# A nanobody against a bacterial plasmid stabilization protein

The target is a bacterial plasmid stabilization protein: MPAYKVSITSAAERDIDESVKYICRDNTAAADKWLREILDRIAFLEKFPARAPRIPEFSAVGEDYRHLVFRNHRIVFRIKGKAVIVMRVVHSARLLELDEHRE

The starting nanobody is: QVQLQESGGGLVQAGGSLRLSCTVSGRISRMSMFGWFRQAAGKGREFVAAMIAGGSKTYHTDSVKGRFTISKDSAKNTMYLQMNSLKPEDTAVYYCAHDLLRNLDVDPEYFENWGQGTQVTVSS

Co-folded model of the target and the binder:
Amino acid sequence: MPAYKVSITSAAERDIDESVKYICRDNTAAADKWLREILDRIAFLEKFPARAPRIPEFSAVGEDYRHLVFRNHRIVFRIKGKAVIVMRVVHSARLLELDEHRE
Amino acid sequence: QVQLQESGGGLVQAGGSLRLSCTVSGRISRMSMFGWFRQAAGKGREFVAAMIAGGSKTYHTDSVKGRFTISKDSAKNTMYLQMNSLKPEDTAVYYCAHDLLRNLDVDPEYFENWGQGTQVTVSS
Repeated sequence: MPAYKVSITSAAERDIDESVKYICRDNTAAADKWLREILDRIAFLEKFPARAPRIPEFSAVGEDYRHLVFRNHRIVFRIKGKAVIVMRVVHSARLLELDEHRE
Repeated sequence: QVQLQESGGGLVQAGGSLRLSCTVSGRISRMSMFGWFRQAAGKGREFVAAMIAGGSKTYHTDSVKGRFTISKDSAKNTMYLQMNSLKPEDTAVYYCAHDLLRNLDVDPEYFENWGQGTQVTVSS
């Protein structure tokens, strides 16, 4: 069975770096563990990325966006053919605060 | 600006073991992929093993699975290739390589930084 080819956008790379720096302010060991777990989840997308839940709001125009939730973060990725592209890695509380301000 | 230096190569009899080291200097992003490649005389450079520096994922070519293990010691900034049950066909120059983690792919074209290589010779 062919594996998916996984890539990471510059935006997702910056997201990860920002989160590592934020966690490092309090606990370097926690930042190391968080990064290892995020990278392991990203690497696992080589196998069965379509098992992750779709993000319905982004699927309307032929784009297959999905996410993995891990701790207080979401790994947002899209599937296109045999490619998996990690688009963003965002803190879930940040997104919830933005949605609340809209109402 | 990652710089790589291999050591630990040499002559060993078939069935023997060697451990190669790759000392890494400069600032190391944990968003990196490190790999071991080898080049036998008259052949192209082929993938042997790789790892994601900040993660737990490792990769091995089929011919070395169960015999070779890639690992690291973060305190020493050193990556290792433990080679057990060596065979004459493992004879090659072994290179360590590094790239920033943008593609989870072990094709040598994705690796920007290379060491100078260390010779491994396995006699019958």

The site combines a target strand, Val6 to Ile8, with a helical surface where hydrophobic Ile16, Leu35, Leu39 and Ala43 lie among acidic Glu13, Asp17, Asp32, Asp40 and Glu46. All structures and effects here are predictions from a model, and real binding may differ.

Residues are numbered sequentially along each chain, without an antibody numbering scheme. Every replacement is in the binder, whose binding loops are CDR1, CDR2 and CDR3. Each mutant is compared with its parent, the best design so far.

## Across the three loops

What happens on changing glycine 54 to methionine, glycine 55 to glutamate, tyrosine 59 to arginine and aspartate 105 to tyrosine?

The mutant scores far below the parent and has no reliable placement. In the parent, the CDR2 glycines skim the helix around target Leu39, Tyr59 hydrogen-bonds to target Glu46, and CDR3's Asp105 pairs with target Lys5. Larger residues may crowd that helix, and Glu55 may repel target Asp40.

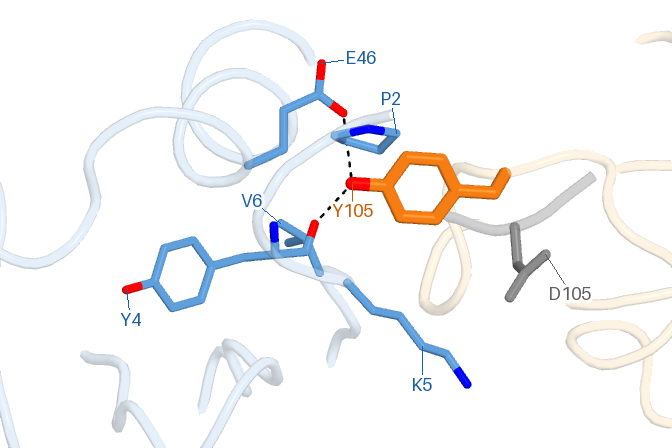
Binder aspartate 105 to tyrosine near target Lys5 and Val6, with the old side chain gray, the new one orange and target residues blue. Here and below, any dashes link polar atoms that lie close in one sampled model; the text goes by what most predictions agree on, which may be fewer bonds.

How does the design fare with arginine 30 to proline, leucine 101 to proline, arginine 102 to glutamine and asparagine 103 to serine?

The modelled interaction gets much weaker, leaving no dependable pose. In CDR3, Leu101 originally rests against target Ile8, while Arg102 bonds to that residue's backbone and pairs with target Glu13. Proline could distort this stretch, and the positive charges at positions 102 and 30 also disappear.

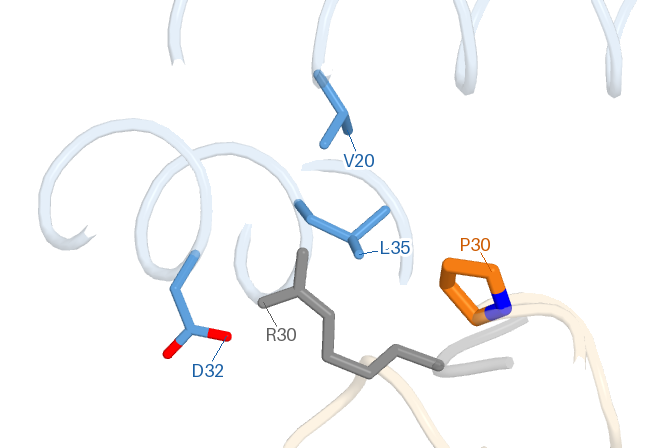
Binder arginine 30 to proline, with target Val20, Asp32 and Leu35.

What follows from methionine 31 to aspartate, serine 56 to asparagine, asparagine 103 to tyrosine and leucine 104 to phenylalanine?

This combination scores well below the parent, with its position unresolved. CDR1's Met31 normally touches target Ile16 and Leu39, an unfavorable setting for a charge. CDR3's Leu104 nestles among target Val6, Ala43 and Glu46, where a ring may fit poorly.

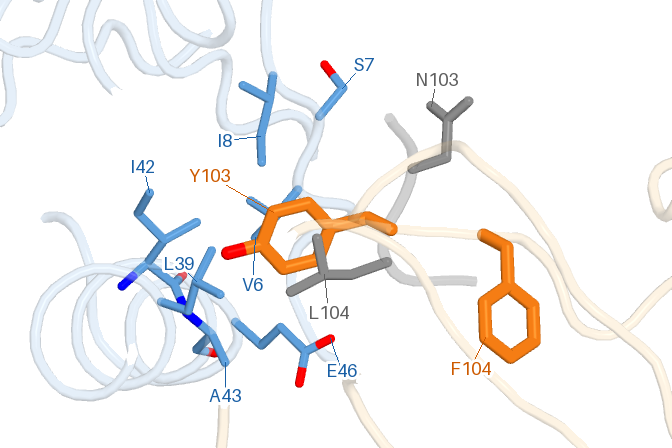
Binder leucine 104 to phenylalanine and asparagine 103 to tyrosine, overlaid on the parent's pose near target Val6, Ser7 and Ala43.

What is the effect of arginine 30 to lysine with tyrosine 59 to lysine?

The modelled interaction weakens sharply, and no trustworthy pose emerges. Lysine keeps the charge that Arg30 offers target Asp32, but cannot reproduce the ring that Tyr59 lays against target Glu46. Facing an acid is evidently not enough to make lysine suitable, though either replacement could be responsible.

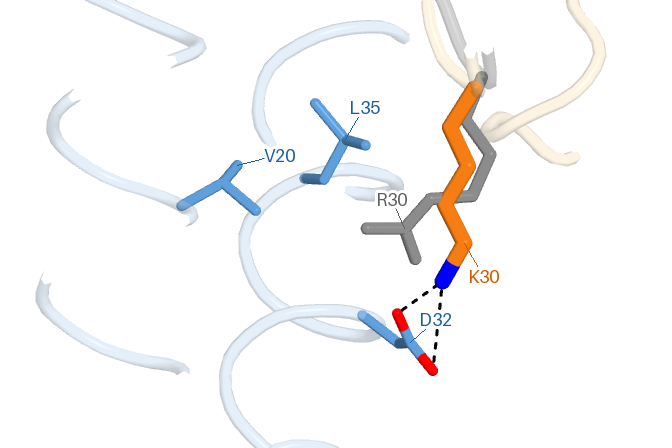
Binder arginine 30 to lysine beside target Asp32 and Leu35.

Where do glycine 54 to glutamate and arginine 102 to tyrosine leave the design?

It scores far below the parent and cannot be placed with confidence. Tyrosine cannot form Arg102's salt bridge to target Glu13. Glutamate, meanwhile, adds bulk and charge where Gly54 lies close to target Leu35, Arg36 and Leu39.

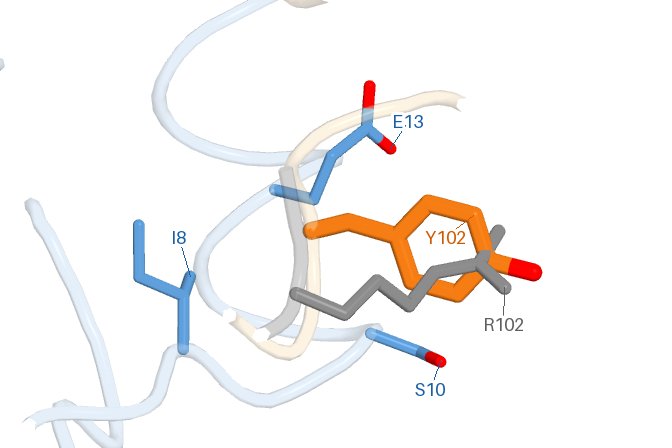
Binder arginine 102 to tyrosine, with target Ile8, Ser10 and Glu13.

How do serine 56 to arginine and leucine 101 to tryptophan play out?

The modelled interaction becomes much weaker, with no settled arrangement. CDR2's Ser56 hydrogen-bonds to target Asp40 through both backbone and side chain, a close fit that long arginine may spoil. Tryptophan may likewise be too large for Leu101's place against target Ile8.

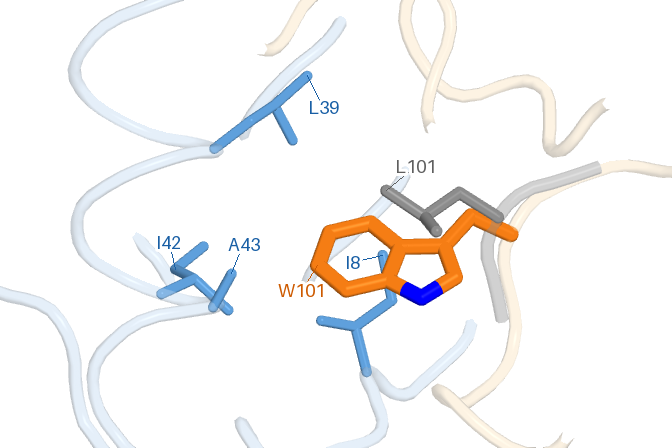
Binder leucine 101 to tryptophan among target Ile8, Leu39, Ile42 and Ala43.

What comes of arginine 30 to tyrosine, methionine 31 to tyrosine, lysine 57 to serine and arginine 102 to leucine?

The mutant scores much below its parent, and its pose is uncertain. It gives up the side chains that pair with target Asp32 and Glu13, and shortens Lys57, which leans on target Ala43. Adjacent tyrosines might also crowd CDR1.

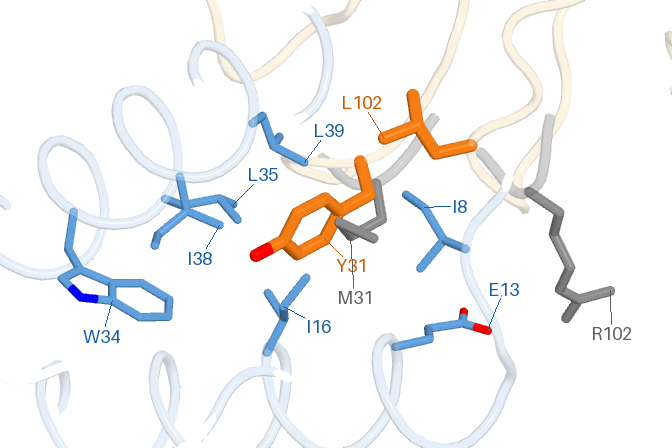
Binder methionine 31 to tyrosine and arginine 102 to leucine, overlaid on the parent's pose near target Glu13, Ile16 and Leu39.

What about glycine 54 to aspartate, tyrosine 59 to lysine, leucine 104 to phenylalanine and aspartate 105 to glutamine?

The modelled interaction gets far weaker, without a credible pose. Both Tyr59 and Leu104 touch target Glu46 in the parent, so that patch is disturbed from two loops at once. Glutamine also lacks the charge to pair with target Lys5.

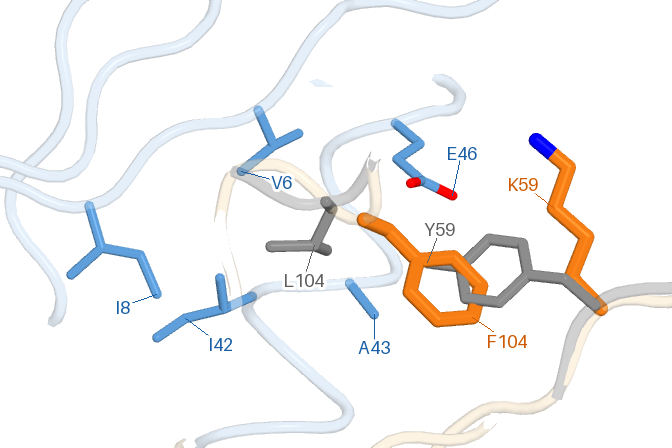
Binder leucine 104 to phenylalanine and tyrosine 59 to lysine, overlaid on the parent's pose near target Val6, Ala43 and Glu46.

What results from isoleucine 52 to tyrosine, glycine 54 to tryptophan, arginine 102 to tyrosine and leucine 104 to glycine?

This mutant scores far below the parent and has no convincing placement. Large rings arrive where CDR2 only grazes target Leu39, so light contact may not mean spare room. Glycine removes Leu104's packing and could loosen the backbone that bonds to target Val6.

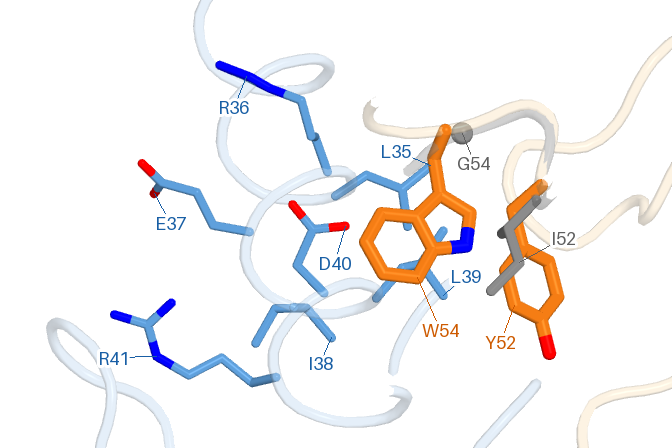
Binder glycine 54 to tryptophan and isoleucine 52 to tyrosine, overlaid on the parent's pose near target Leu35, Arg36 and Leu39.

## Helix and strand contacts

What does methionine 31 to isoleucine do alone?

The modelled interaction gets weaker. Methionine touches target Ile16 and Leu39, whereas isoleucine keeps Ile16 but exchanges Leu39 for Glu13. Trading a hydrophobic partner for a charged one may be the cost in this parent.

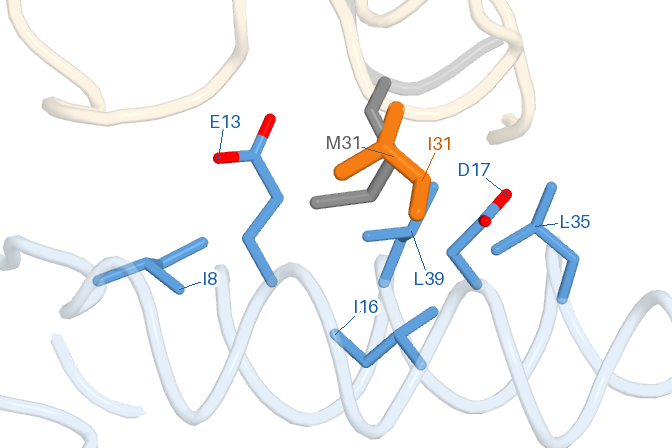
Binder methionine 31 to isoleucine, with target Glu13, Ile16 and Leu39.

How does asparagine 103 to serine compare?

It scores about level with the parent, which is retained. Both small polar residues only brush target Val6 and Ser7, suggesting that this CDR3 side chain contributes little.

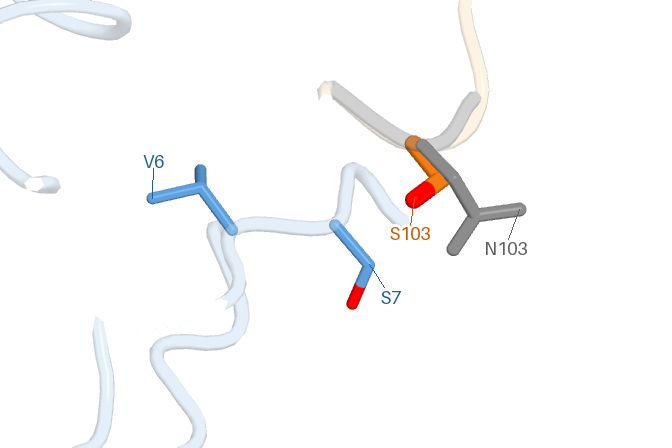
Binder asparagine 103 to serine beside target Val6 and Ser7.

What happens with glycine 54 to serine and serine 56 to lysine?

The mutant scores far below the parent, and its placement is unreliable. Lysine complements target Asp40 in charge but lacks Ser56's short hydroxyl-bearing side chain. Even serine at position 54 might disturb CDR2, so the causes cannot be separated.

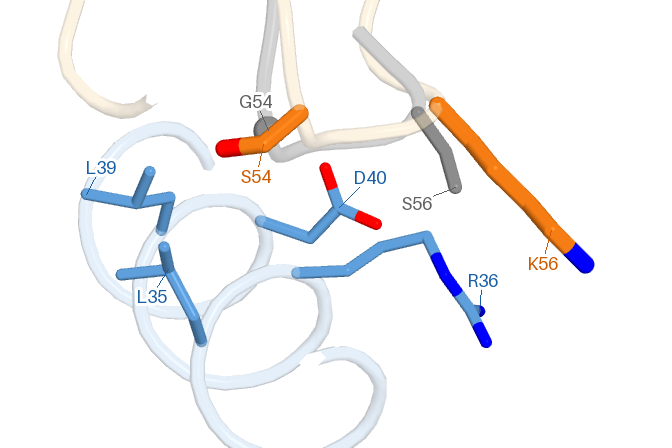
Binder serine 56 to lysine and glycine 54 to serine, with target Arg36, Leu39 and Asp40.

## Along CDR3

What is the effect of leucine 100 to arginine?

The modelled interaction gets stronger, and this mutant becomes the parent. Leu100 has no lasting contact with the target, while arginine reaches target Glu13 and forms a salt bridge. The long, positive side chain appears to gain a partner without sacrificing any packing.

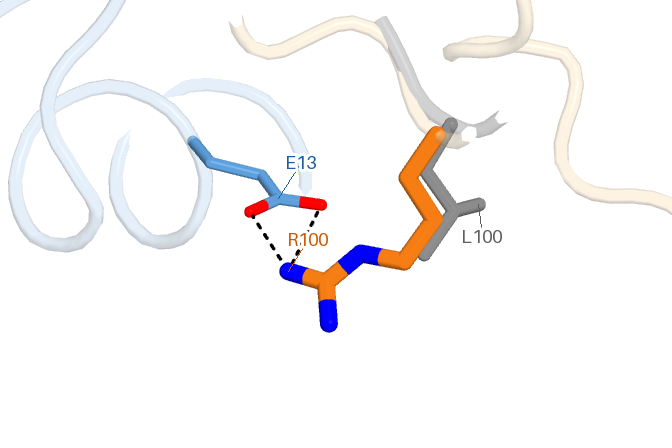
Binder leucine 100 to arginine, with target Glu13.

How does the design respond to leucine 101 to isoleucine with asparagine 103 to leucine?

It scores far below the parent. Ile101 hardly reaches target Ile8, although Leu103 now rests against target Ser7. In CDR2, Ser56 gains contact with target Arg36, but Tyr59 loses both its hydrogen bond and its packing with target Glu46. The CDR3 changes seem to shift the wider interface.

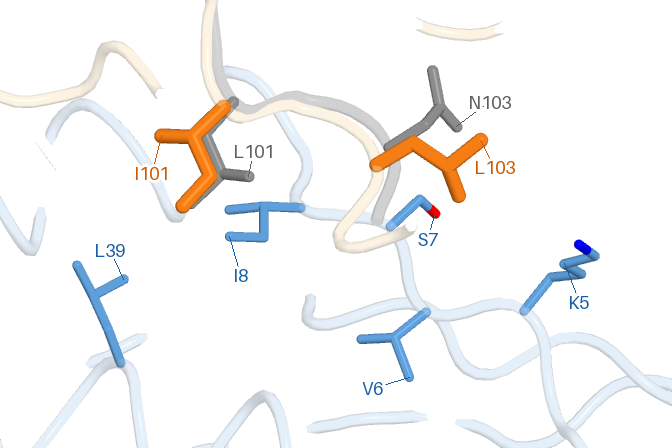
Binder asparagine 103 to leucine and leucine 101 to isoleucine, with target Ser7 and Ile8.

What does asparagine 103 to serine do with Arg100 present?

The modelled interaction is essentially unchanged, and the parent stays. Like asparagine, serine makes only glancing contact with target Val6 and Ser7.

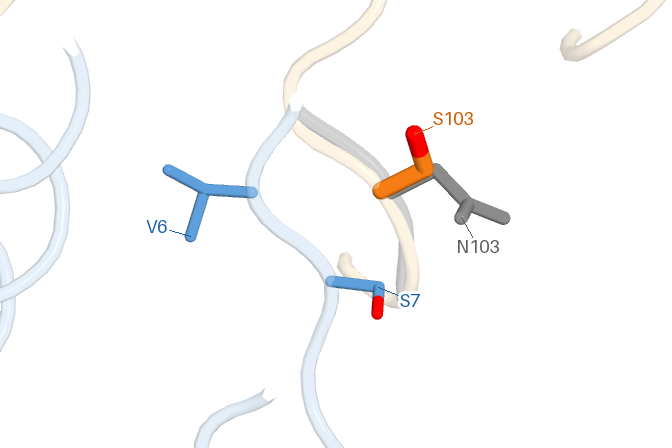
Binder asparagine 103 to serine in the Arg100 parent, with target Val6 and Ser7.

## CDR1 and the neighboring loops

What follows from arginine 30 to leucine, asparagine 103 to serine, aspartate 107 to glycine and tyrosine 110 to lysine?

The mutant scores above the parent, and all four replacements carry forward. Leu30 gives up the salt bridge to target Asp32 but keeps contact with target Leu35, a natural hydrophobic partner. Ser103 now sits against target Ser7, while CDR3 positions 107 and 110 make no steady contact before or after. These contacts do not reveal which replacement helps.

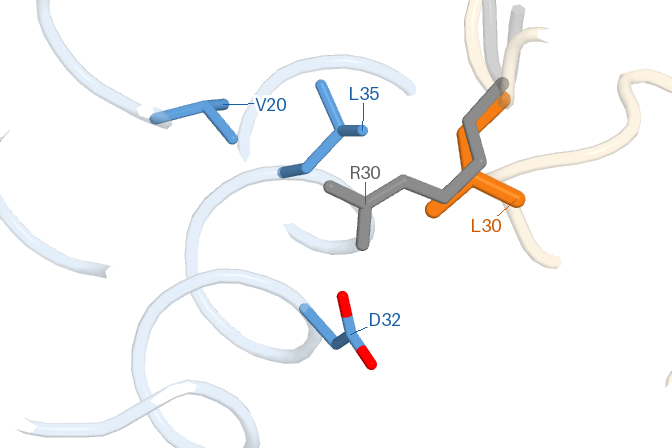
Binder arginine 30 to leucine, with target Val20, Asp32 and Leu35.

How does methionine 31 to isoleucine fare alongside alanine 53 to leucine?

The modelled interaction grows stronger, making this the new parent. Ile31 touches target Ile16 and Asp17 in place of methionine's Ile16 and Leu39. Neither residue at CDR2 position 53 has a steady target contact. Isoleucine alone scored below an earlier parent, so the gain may depend on Leu53 or the intervening replacements, perhaps through loop shape.

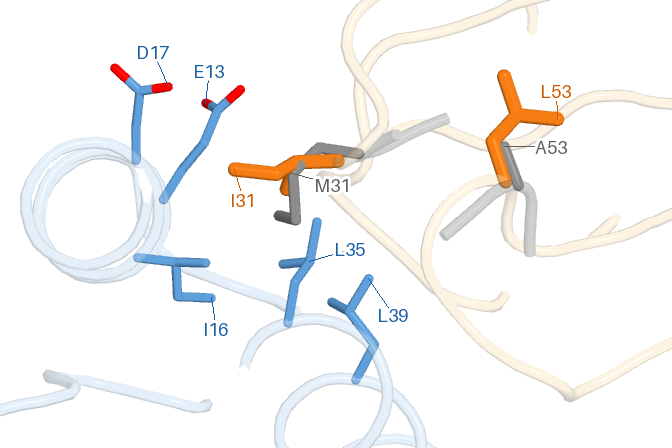
Binder methionine 31 to isoleucine and alanine 53 to leucine, with target Ile16, Asp17 and Leu39.

What comes of arginine 100 to tyrosine?

This mutant scores below the parent, which keeps its arginine. Tyrosine loses the salt bridge to target Glu13 and finds no steady partner. Binder Asp105 regains its pairing with target Lys5, apparently too little to compensate.

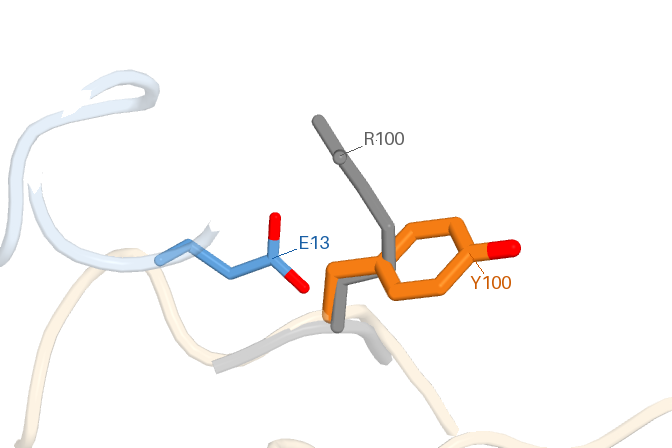
Binder arginine 100 to tyrosine, with target Glu13.

## The whole interface

The best design carries Leu30, Ile31, Leu53, Arg100, Ser103, Gly107 and Lys110. It scores far above the starting nanobody, and its interface is predicted with confidence.

Its sequence is: QVQLQESGGGLVQAGGSLRLSCTVSGRISLISMFGWFRQAAGKGREFVAAMILGGSKTYHTDSVKGRFTISKDSAKNTMYLQMNSLKPEDTAVYYCAHDRLRSLDVGPEKFENWGQGTQVTVSS

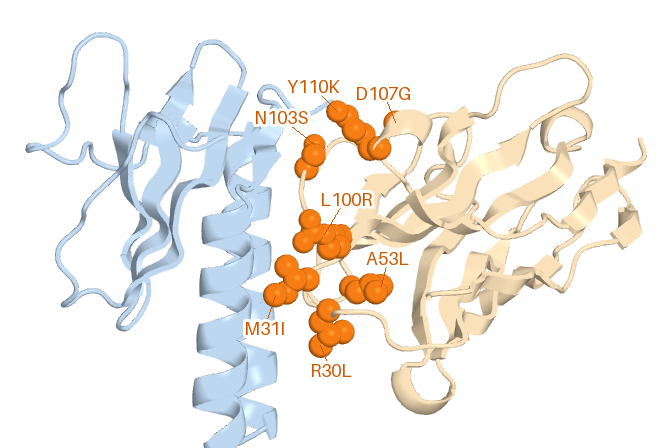
The final complex, with the target pale blue, the binder pale orange and side chains that differ from the start as orange spheres.

The predictions favor a CDR3 that runs along the target strand, with the backbones of binder Arg102 and Leu104 bonded to target Ile8 and Val6. Leucine suits both position 101, against target Ile8, and position 104, against target Val6, Ala43 and Glu46. The clearest preference is for arginine at position 100, reaching target Glu13. The starting salt bridges from positions 30, 102 and 105 are absent from the final model.

On the helices, the favored design sets aliphatic Leu30, Ile31 and Ile52 against target Leu35, Ile16 and Leu39, respectively, although the benefit of Ile31 depends on context. It keeps small, polar Ser56 for target Asp40 and aromatic Tyr59 for target Glu46. Lys57 touches target Ala43, despite lying near the like charge of target Lys47.

The predictions disfavor mutants that add bulk at position 54, put long positive side chains at 56 or 59, or replace the leucines at 101 and 104. Those replacements all come in combinations, so they are best avoided as risks whose individual costs remain unknown.